Q: What is the target, and where does the binder sit?

A: It is a Bet v I/major latex protein domain-containing protein from Trapa incisa. A 65-residue minibinder, two helices and a short tail, occupies a site lined by aromatic and aliphatic side chains from the target's strands, helices and loops, along with several charged ones. All structures here are computed, and each effect on binding is a judgment from a modelled interface, never a measurement.

Q: The target sequence is: MGIVVKDMEITSTVSPARMFQAFVLESDHIFPKVHPHAFKCIELVEGDGGVGSIKKITFAEEHIKHAKHRIDLLDKEKFVYHYTWIEGDALMKVFEKISYEIKFEAHHHGSVCKVTTKFFVIGDVNLDEEKLEAGKEKFIGLFRAVEAHVLAN

The starting binder is: GKAETDRQFREADATAARVERLEAKLNATSSRRERRRIRRQIRAARRKLGNQRLPLSQKFTHGED

This is the structural model for those sequences.
């Protein structure tokens, strides 16, 4: 099993606290609202919303149905959020799991979102770097949709 | 959109089916040389399949499209 690590940073004019609130703490209702064609609903199915909690994602997609992620770290004071896709269709039988480590920090008059992604690849499959890099654009798309929601409300 | 996503799943499914056929062929083959050749084909097909499925995984984890 190979581990592929990708890092990225995304800047915003929105404060770290407001982006953390929307992207992390309110994601269950904001993600389906801003990307309803992809996310049908997100439900807490185990735990109280803290570390160790499990969320079930129901997709609005014909080819796939569900996935689950586990909350690994949640620090509301430092704006740190770690979570892992632990099972389900989003792993596509390519990954054993995918871990995200996200931190929001003050940057100029807004914020920077620092993201580390760890892909735990099944077997010895060598993934194309171009395709891994292109995946960052999908994350940025969701980030910008949430940011626009914050700015409009 | 939907048409592109449907095409991506069809292509990945075809590659997955090829992996299964190659695995069955390997199990039915006793020649040491031929088994080595089939194993190389399986590795290549599995790499192709993983790279076909990677963008689909990224689509679903971030909800784009």
């Amino acid at each position: 099993m190979g581990i592929v690590v990708k890092d990225m940073e995304i800047t915003s004019t929105v404060s770290p606290a407001r982006m953390f609130q929307a992207f992390v703490l309110e994601s269950d209702h904001i993600f389906p609202k801003v990307h309803p064609h992809a996310f049908k609903c997100i439900e807490l199915v185990e735990g109280d919303g803290g570390v160790g909690s499990i969320k079930k994602i129901t997709f609005a997609e014909e080819h796939i149905k569900h996935a689950k992620h586990r909350i690994d770290l949640l620090d509301k004071e430092k704006f740190v959020y770690h979570y892992t896709w632990i099972e389900g269709d989003a792993l596509m039988k390519v990954f054993e799991k995918i871990s995200y480590e996200i931190k929001f920090e003050a940057h100029h008059h807004g914020s920077v979102c620092k993201v580390t992604t760890k892909f735990f690849v099944i077997g010895d499959v060598n993934l194309d770097e171009e395709k891994l890099e292109a995946g960052k654009e999908k994350f940025i798309g969701l980030f910008r949709a949430v940011e626009a929601h914050v700015l409009a409300n | 959109g939907k048409a592109e996503t449907d095409r991506q799943f069809r292509e990945a499914d075809a590659t997955a089916a090829r992996v299964e056929r190659l695995e069955a062929k390997l199990n039915a083959t006793s020649s040491r040389r031929e088994r080595r050749r089939i194993r190389r084909q399986i590795r290549a097909a599995r790499r192709k399949l993983g790279n076909q499925r990677l963008p689909l995984s990224q689509k679903f984890t971030h909800g784009e499209d």

In the binder's tail, H62 hydrogen-bonds to target Y100 and rests against Y100, K138 and F139. Is predicted binding tighter or looser after H62->F?

A: Neither, really, so the starting design stays. Phenylalanine keeps those neighbors, loses the bond to Y100 and makes a backbone hydrogen bond with target H35. This spot seems to accept either ring.

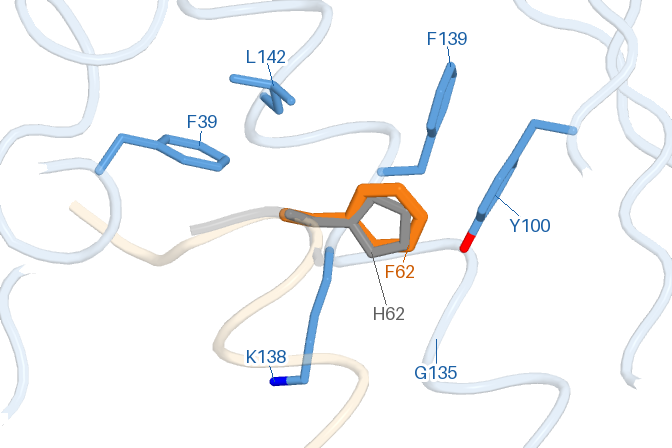
H62->F near target Y100, K138 and F139, with the old side chain gray, the new one orange and target residues blue. Each close-up shows one of several predicted models, with close polar atoms joined by dashes; the text goes by what most predictions agree on, which may be fewer bonds.

Q: In the second helix, P55 grazes target K131 and K138, L56 lies on M92, and F60 on F59, E61, I64 and M92. Does the P55->K + L56->D + F60->L variant lose predicted affinity?

A: Yes, a great deal, and no reliable pose emerges. A lysine beside target lysines, a carboxylate against methionine and a lost aromatic ring could each contribute.

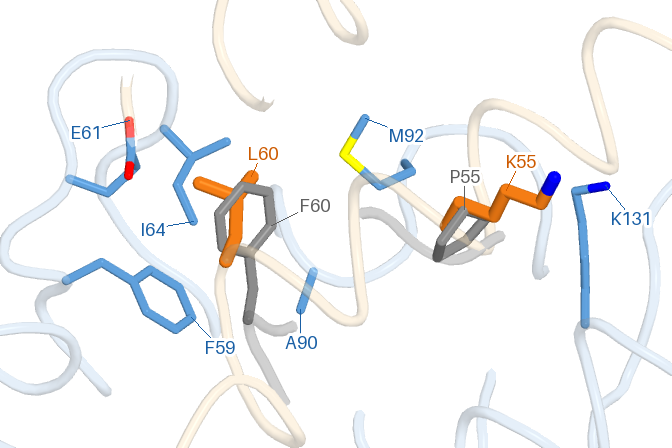
F60->L and P55->K, overlaid on the earlier pose, near target F59, I64, M92 and K131.

Q: T61, ending that helix, rests on target W85. Suppose someone swapped in T61->A. Would that be a predicted upgrade?

A: No, more of a wash, and it is not kept. Alanine still touches W85, suggesting that a methyl group suffices. Binder Q58 gains a hydrogen bond to target Y100, while the tail loses some contacts.

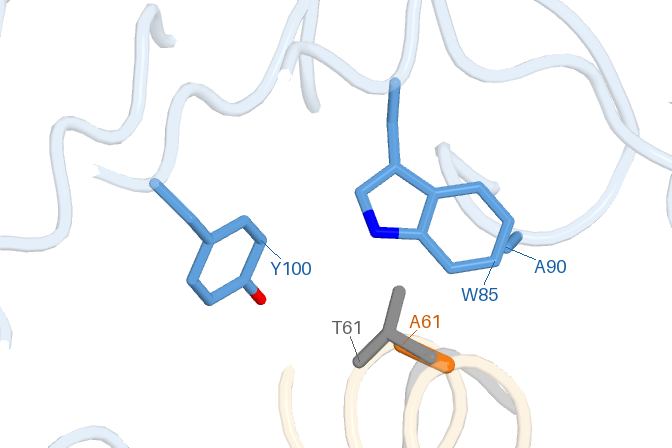
T61->A beside target W85, A90 and Y100.

Q: Q58 lies against target G135 and K138, H62 against Y100, K138 and F139, and E64 against K138. Does Q58->N + H62->F + E64->S weaken or strengthen modelled binding?

A: It weakens it, leaving the binder's placement uncertain. H62->F is neutral alone, so suspicion falls on the shorter side chain at 58, the lost negative charge near target K138, or the combination.

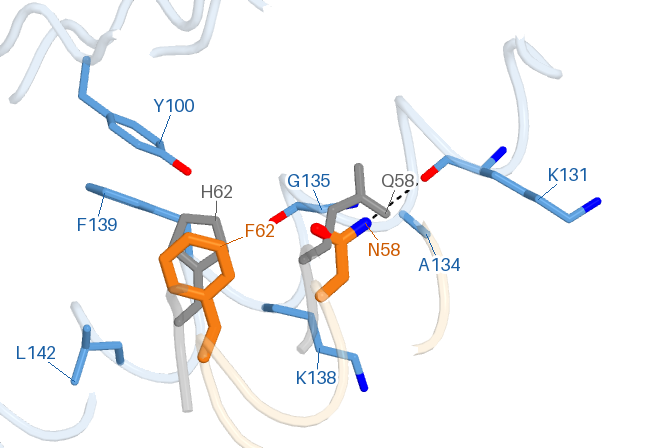
H62->F and Q58->N near target Y100, K131, G135 and F139.

Q: In the second helix, G50 only brushes target V94, V125 and L127, while R53 lies on M92 and V94. Tighter or looser in the prediction after G50->I + R53->M?

A: Neither, and the starting design stands. Isoleucine reaches target V94, V121 and V125, and methionine keeps arginine's partners. Both suit this greasy patch, yet the added contact brings no clear benefit.

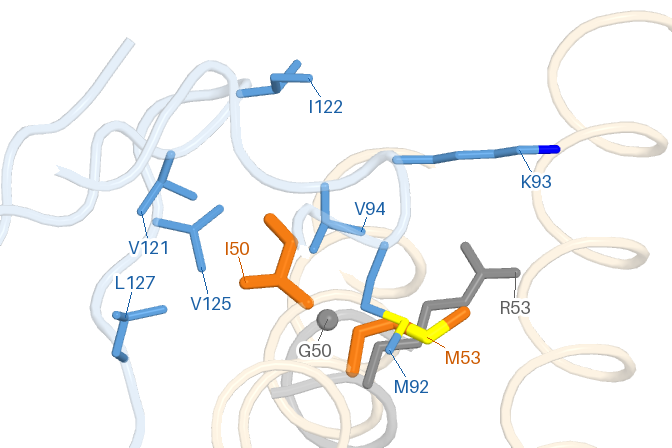
G50->I and R53->M among target M92, V94, V121 and V125.

Q: R47, earlier in that helix, forms a salt bridge with target D128, leans on N126 and hydrogen-bonds to its backbone. Is the R47->N variant expected to lose affinity?

A: No, it gains predicted affinity and becomes the best design so far. Asparagine keeps both interactions with N126 without the salt bridge, and the backbone of binder N51 now bonds to target K131. Perhaps a short amide fits this loop better than a long, flexible arginine, though the contacts do not settle it.

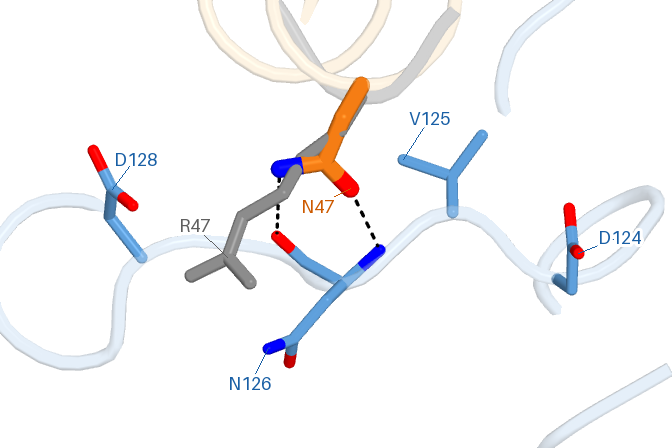
R47->N beside target N126 and D128.

Q: On that new background, R43 barely reaches target D124, and P55 skims K131 and K138. Would R43->K + P55->H be an upgrade for computed binding?

A: No, a downgrade. Neither new side chain makes much contact, and binder N51 and Q58 both lose hydrogen bonds to target K131. Histidine may disturb the fit against that helix, but the two replacements cannot be separated.

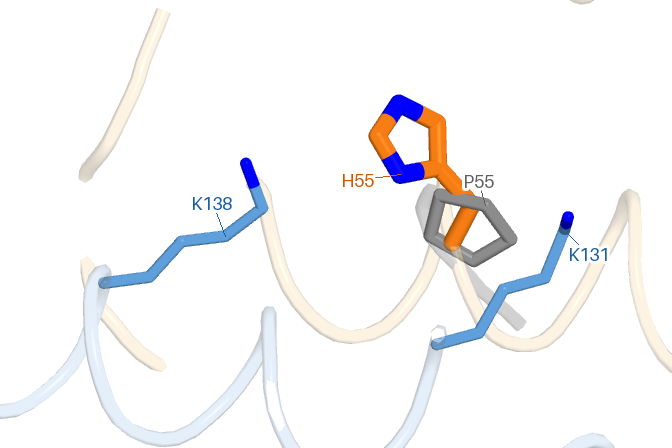
P55->H near target K131 and K138.

Q: Q58 now hydrogen-bonds to the backbone of target K131 and rests on G135. Does Q58->N alone weaken or strengthen predicted binding?

A: It weakens it. Asparagine stays on G135 but loses the bond to K131, as does binder N51. One methylene shorter, the amide apparently falls short with the helix seated as it is here.

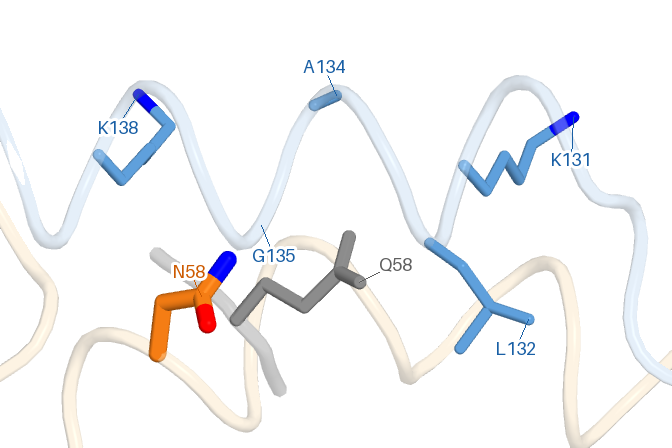
Q58->N near target K131 and G135.

Q: P55 hardly touches target K131 and K138. S57 hydrogen-bonds to the backbone of A90 and contacts M92 and F95, while Q58 holds K131 and G135. Is modelled binding tighter or looser after P55->V + S57->V + Q58->N?

A: Tighter, and all three enter the best design so far. V55 leans on target K131, V57 nestles among W85, A90, F95 and I98, and N58 now reaches the K131 backbone. Since Q58->N is unfavorable alone, the valines probably supply the gain, separately or together. Valine suits that hydrophobic pocket, and removing a mid-helix proline may reseat the helix enough for asparagine to reach.

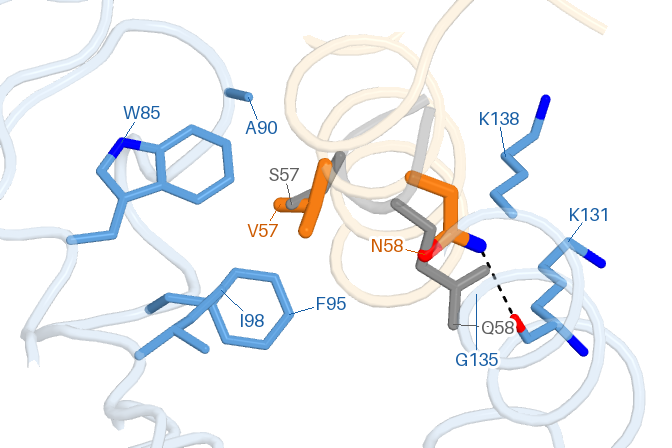
S57->V and Q58->N among target W85, F95, I98 and K131.

Q: K25, in the first helix, has no lasting contact with the target. Does the K25->Q variant lose affinity in the prediction?

A: No, predicted affinity is preserved, and the replacement is left out. Glutamine makes no steady contact either, so the charge here seems unimportant.

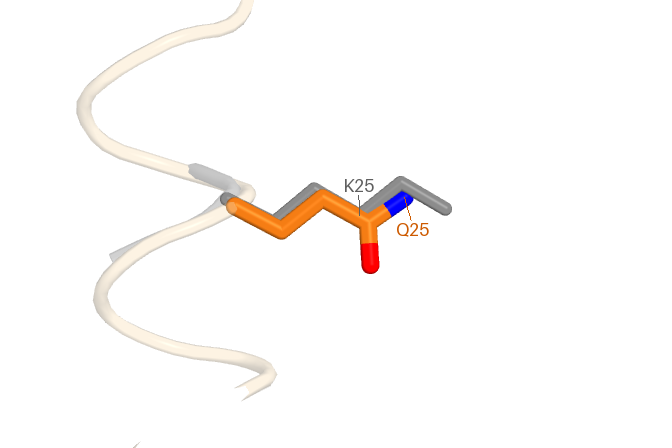
K25->Q, with no target residue close enough to show.

Q: K2, at the start of the binder, forms a salt bridge with target E62. Suppose someone swapped in K2->A. A predicted upgrade?

A: No, about even, so K2 stays. Alanine gives up the bridge and touches target E61. An ion pair at a helix end may be worth little because water competes for both charges.

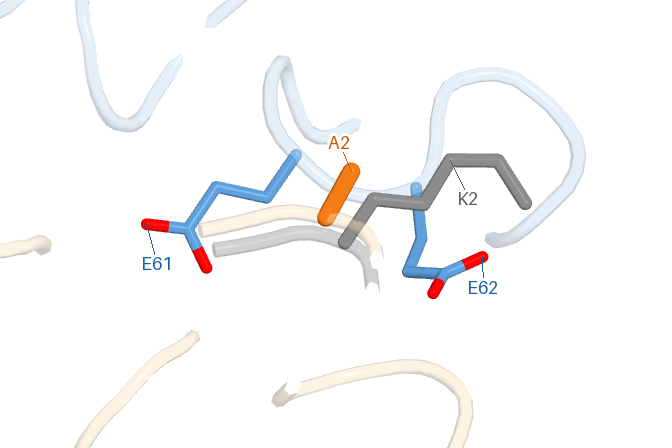
K2->A near target E61 and E62.

Q: In the best design so far, T61 only grazes target F39, W85 and Y100, and H62 rests on K138 and F139. Does T61->A + H62->F weaken or strengthen computed binding?

A: It strengthens it, and both are carried forward. A61 settles on target W85, while F62 contacts Y100, K138, F139 and L142 and makes a backbone hydrogen bond with H35. Each is neutral alone in the starting design, so the gain may need the pairing or the intervening changes. Here histidine has no bond to Y100 to give up, which may favor a nonpolar ring.

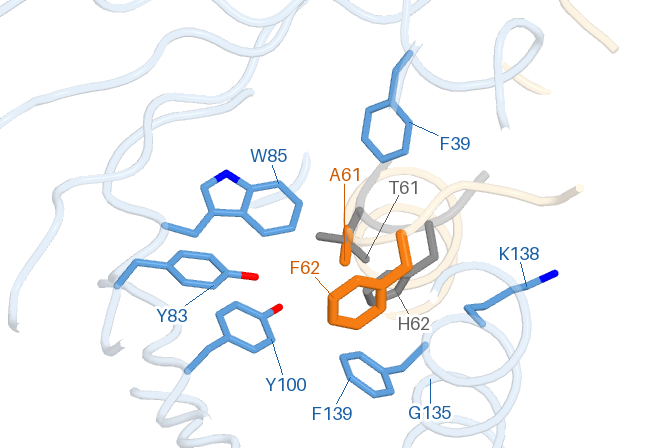
H62->F and T61->A among target W85, Y100, K138 and F139.

Q: N27, in the first helix, makes no steady target contact. Tighter or looser predicted binding after N27->A?

A: Neither, really, and it is not adopted. Alanine also stays clear of the target. Far away, the backbone of binder E64 picks up a hydrogen bond to target H37, with no evident benefit.

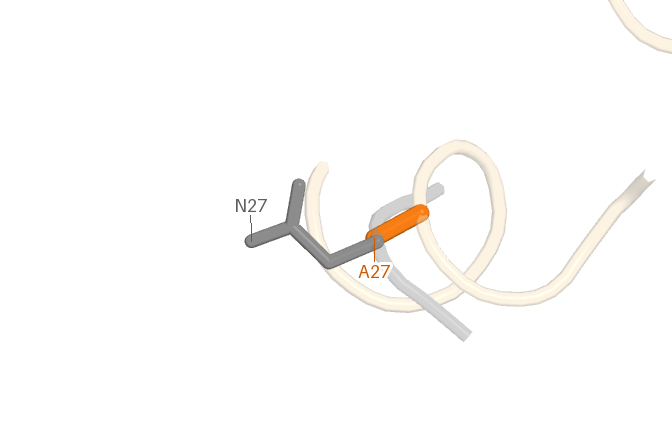
N27->A, with no target residue nearby.

Q: K25 in the first helix, T29 in the connecting loop and I38 in the second helix all lie off the interface. Does K25->Q + T29->S + I38->L cost any predicted affinity?

A: No, it holds, and the best design so far is unchanged. These mild replacements make no lasting target contacts, which likely explains their tolerance.

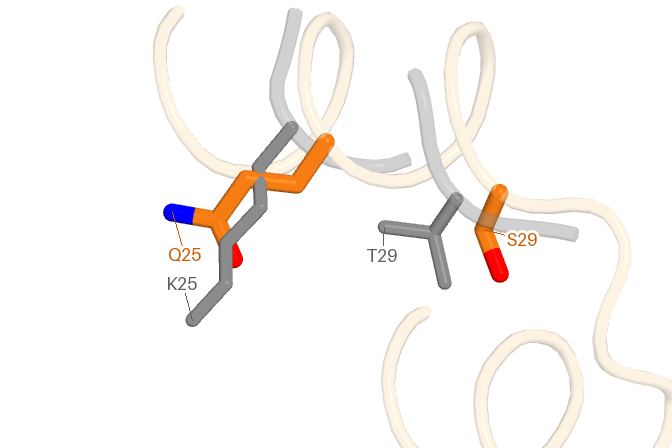
K25->Q and T29->S, with no target residue in range.

Q: D6 sits near the like-charged target E62, N47 holds N126, and F60 rests on F59. Would D6->Q + N47->W + F60->Y upgrade modelled binding?

A: No, it is a downgrade. Q6 removes the like-charge pairing and hydrogen-bonds to target H63, and Y60 touches F59 and I64. W47 lies on V125 and N126 but lacks the backbone hydrogen bond that both arginine and asparagine make. That loss is a plausible cause, though none of the three is isolated.

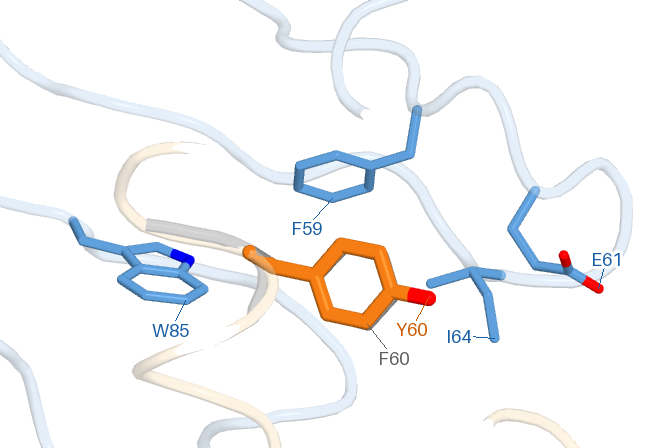
F60->Y near target F59, E61 and I64.

Q: K2 pairs with target E62, G50 skims V94, F95, V125 and L127, and V57 sits among W85, A90, F95 and I98. Does K2->P + G50->P + V57->Y weaken or strengthen predicted binding?

A: It weakens it sharply, and no dependable pose is found. Position 2 tolerates alanine, so the other two are likelier causes: a new proline may kink the second helix, and tyrosine may overfill valine's pocket.

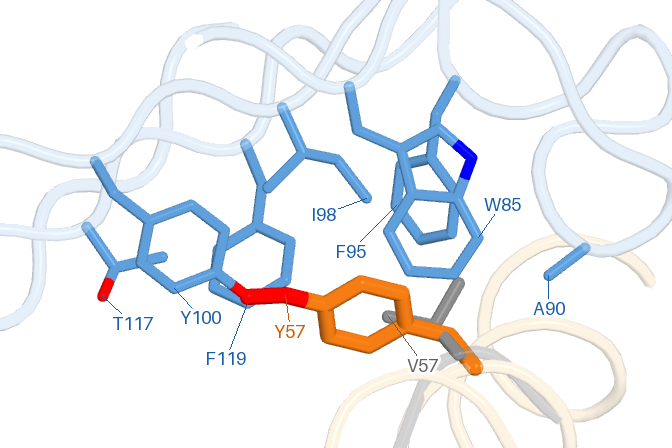
V57->Y among target W85, F95, I98 and Y100.

Q: F60 rests on target F59, A61 on W85, and E64 forms a salt bridge with K138. Is computed binding tighter or looser after F60->E + A61->V + E64->F?

A: Much looser. E60 lies among target F59, I64 and W85, close to the negative D89. V61 still touches W85, and F64 trades the salt bridge for contact with target E61 and I64. A carboxylate in greasy surroundings beside a like charge looks costly, but the blame may be shared.

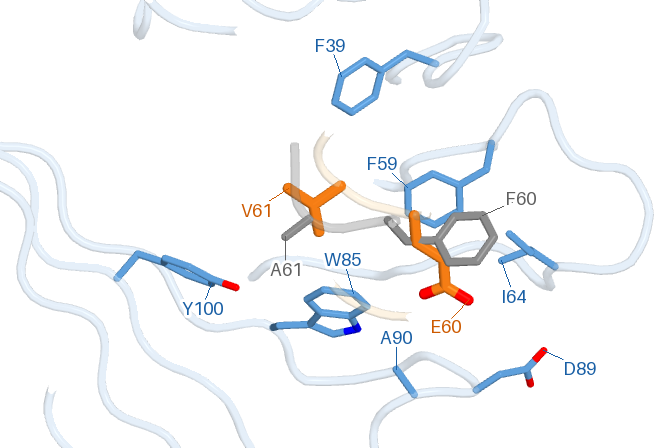
F60->E and A61->V near target F59, I64, W85 and D89.

Q: F9, on the first helix, lies against target K65 and D89. Does the F9->G variant lose predicted affinity?

A: Yes, heavily. Glycine makes no steady contact, and the second helix suffers too: L54 loses target F95 and L56 loses A90. The ring probably helps brace the binder in the site, and glycine may also destabilize its helix.

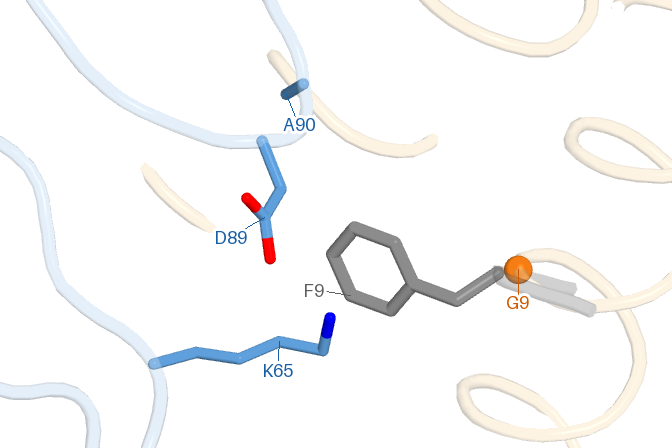
F9->G near target K65, D89 and A90.

Q: T29, in the connecting loop, has no regular target partner. Suppose someone swapped in T29->S alone. Would predicted binding improve?

A: No, it is a wash, and T29 stays. Serine is chemically similar and likewise makes no steady contact.

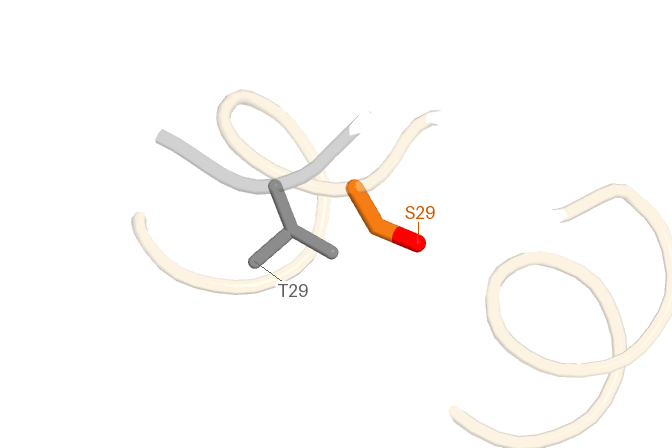
T29->S, with no target residue close by.

Q: Which design comes out best overall?

A: The one carrying R47->N + P55->V + S57->V + Q58->N + T61->A + H62->F. Its interface is confidently modelled, and it is predicted to bind far better than the starting design.

Its sequence is: GKAETDRQFREADATAARVERLEAKLNATSSRRERRRIRRQIRAARNKLGNQRLVLVNKFAFGED

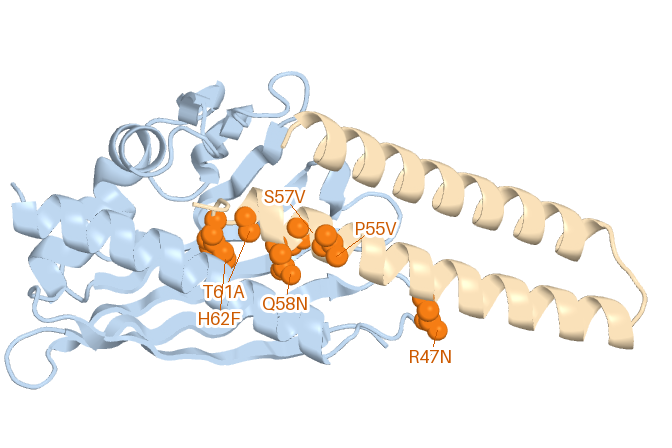
The whole final complex, target pale blue and binder pale orange, with side chains that differ from the start as orange spheres.

Q: What does this target want from a binder?

A: The predictions favor a nonpolar face along the end of the second helix and into the tail. Binder L54, never replaced, lies on target F95, F119, L127 and L132. A compact hydrophobic residue suits 57, among target W85, F95 and I98, together with valine at 55. Alanine at 61 against target W85 goes with phenylalanine at 62 against Y100, F139 and L142.

They also favor amides that bond to the target's backbone: binder N47 to N126, N51 to N126 and D128, and N58 to K131, the last seen only once the valines are present. F9 has the clearest individual support, and F60 looks worth keeping, although it is only ever replaced alongside other residues. The salt bridges from 2 and 47 appear dispensable, and mild replacements off the interface change little.

Avoid glycine at 9, and asparagine at 58 without its supporting neighbors. On the weaker evidence of combined replacements, the predictions also discourage acids at 56 or 60, lysine or histidine at 55, proline at 50, and bulky aromatics at 47 or 57.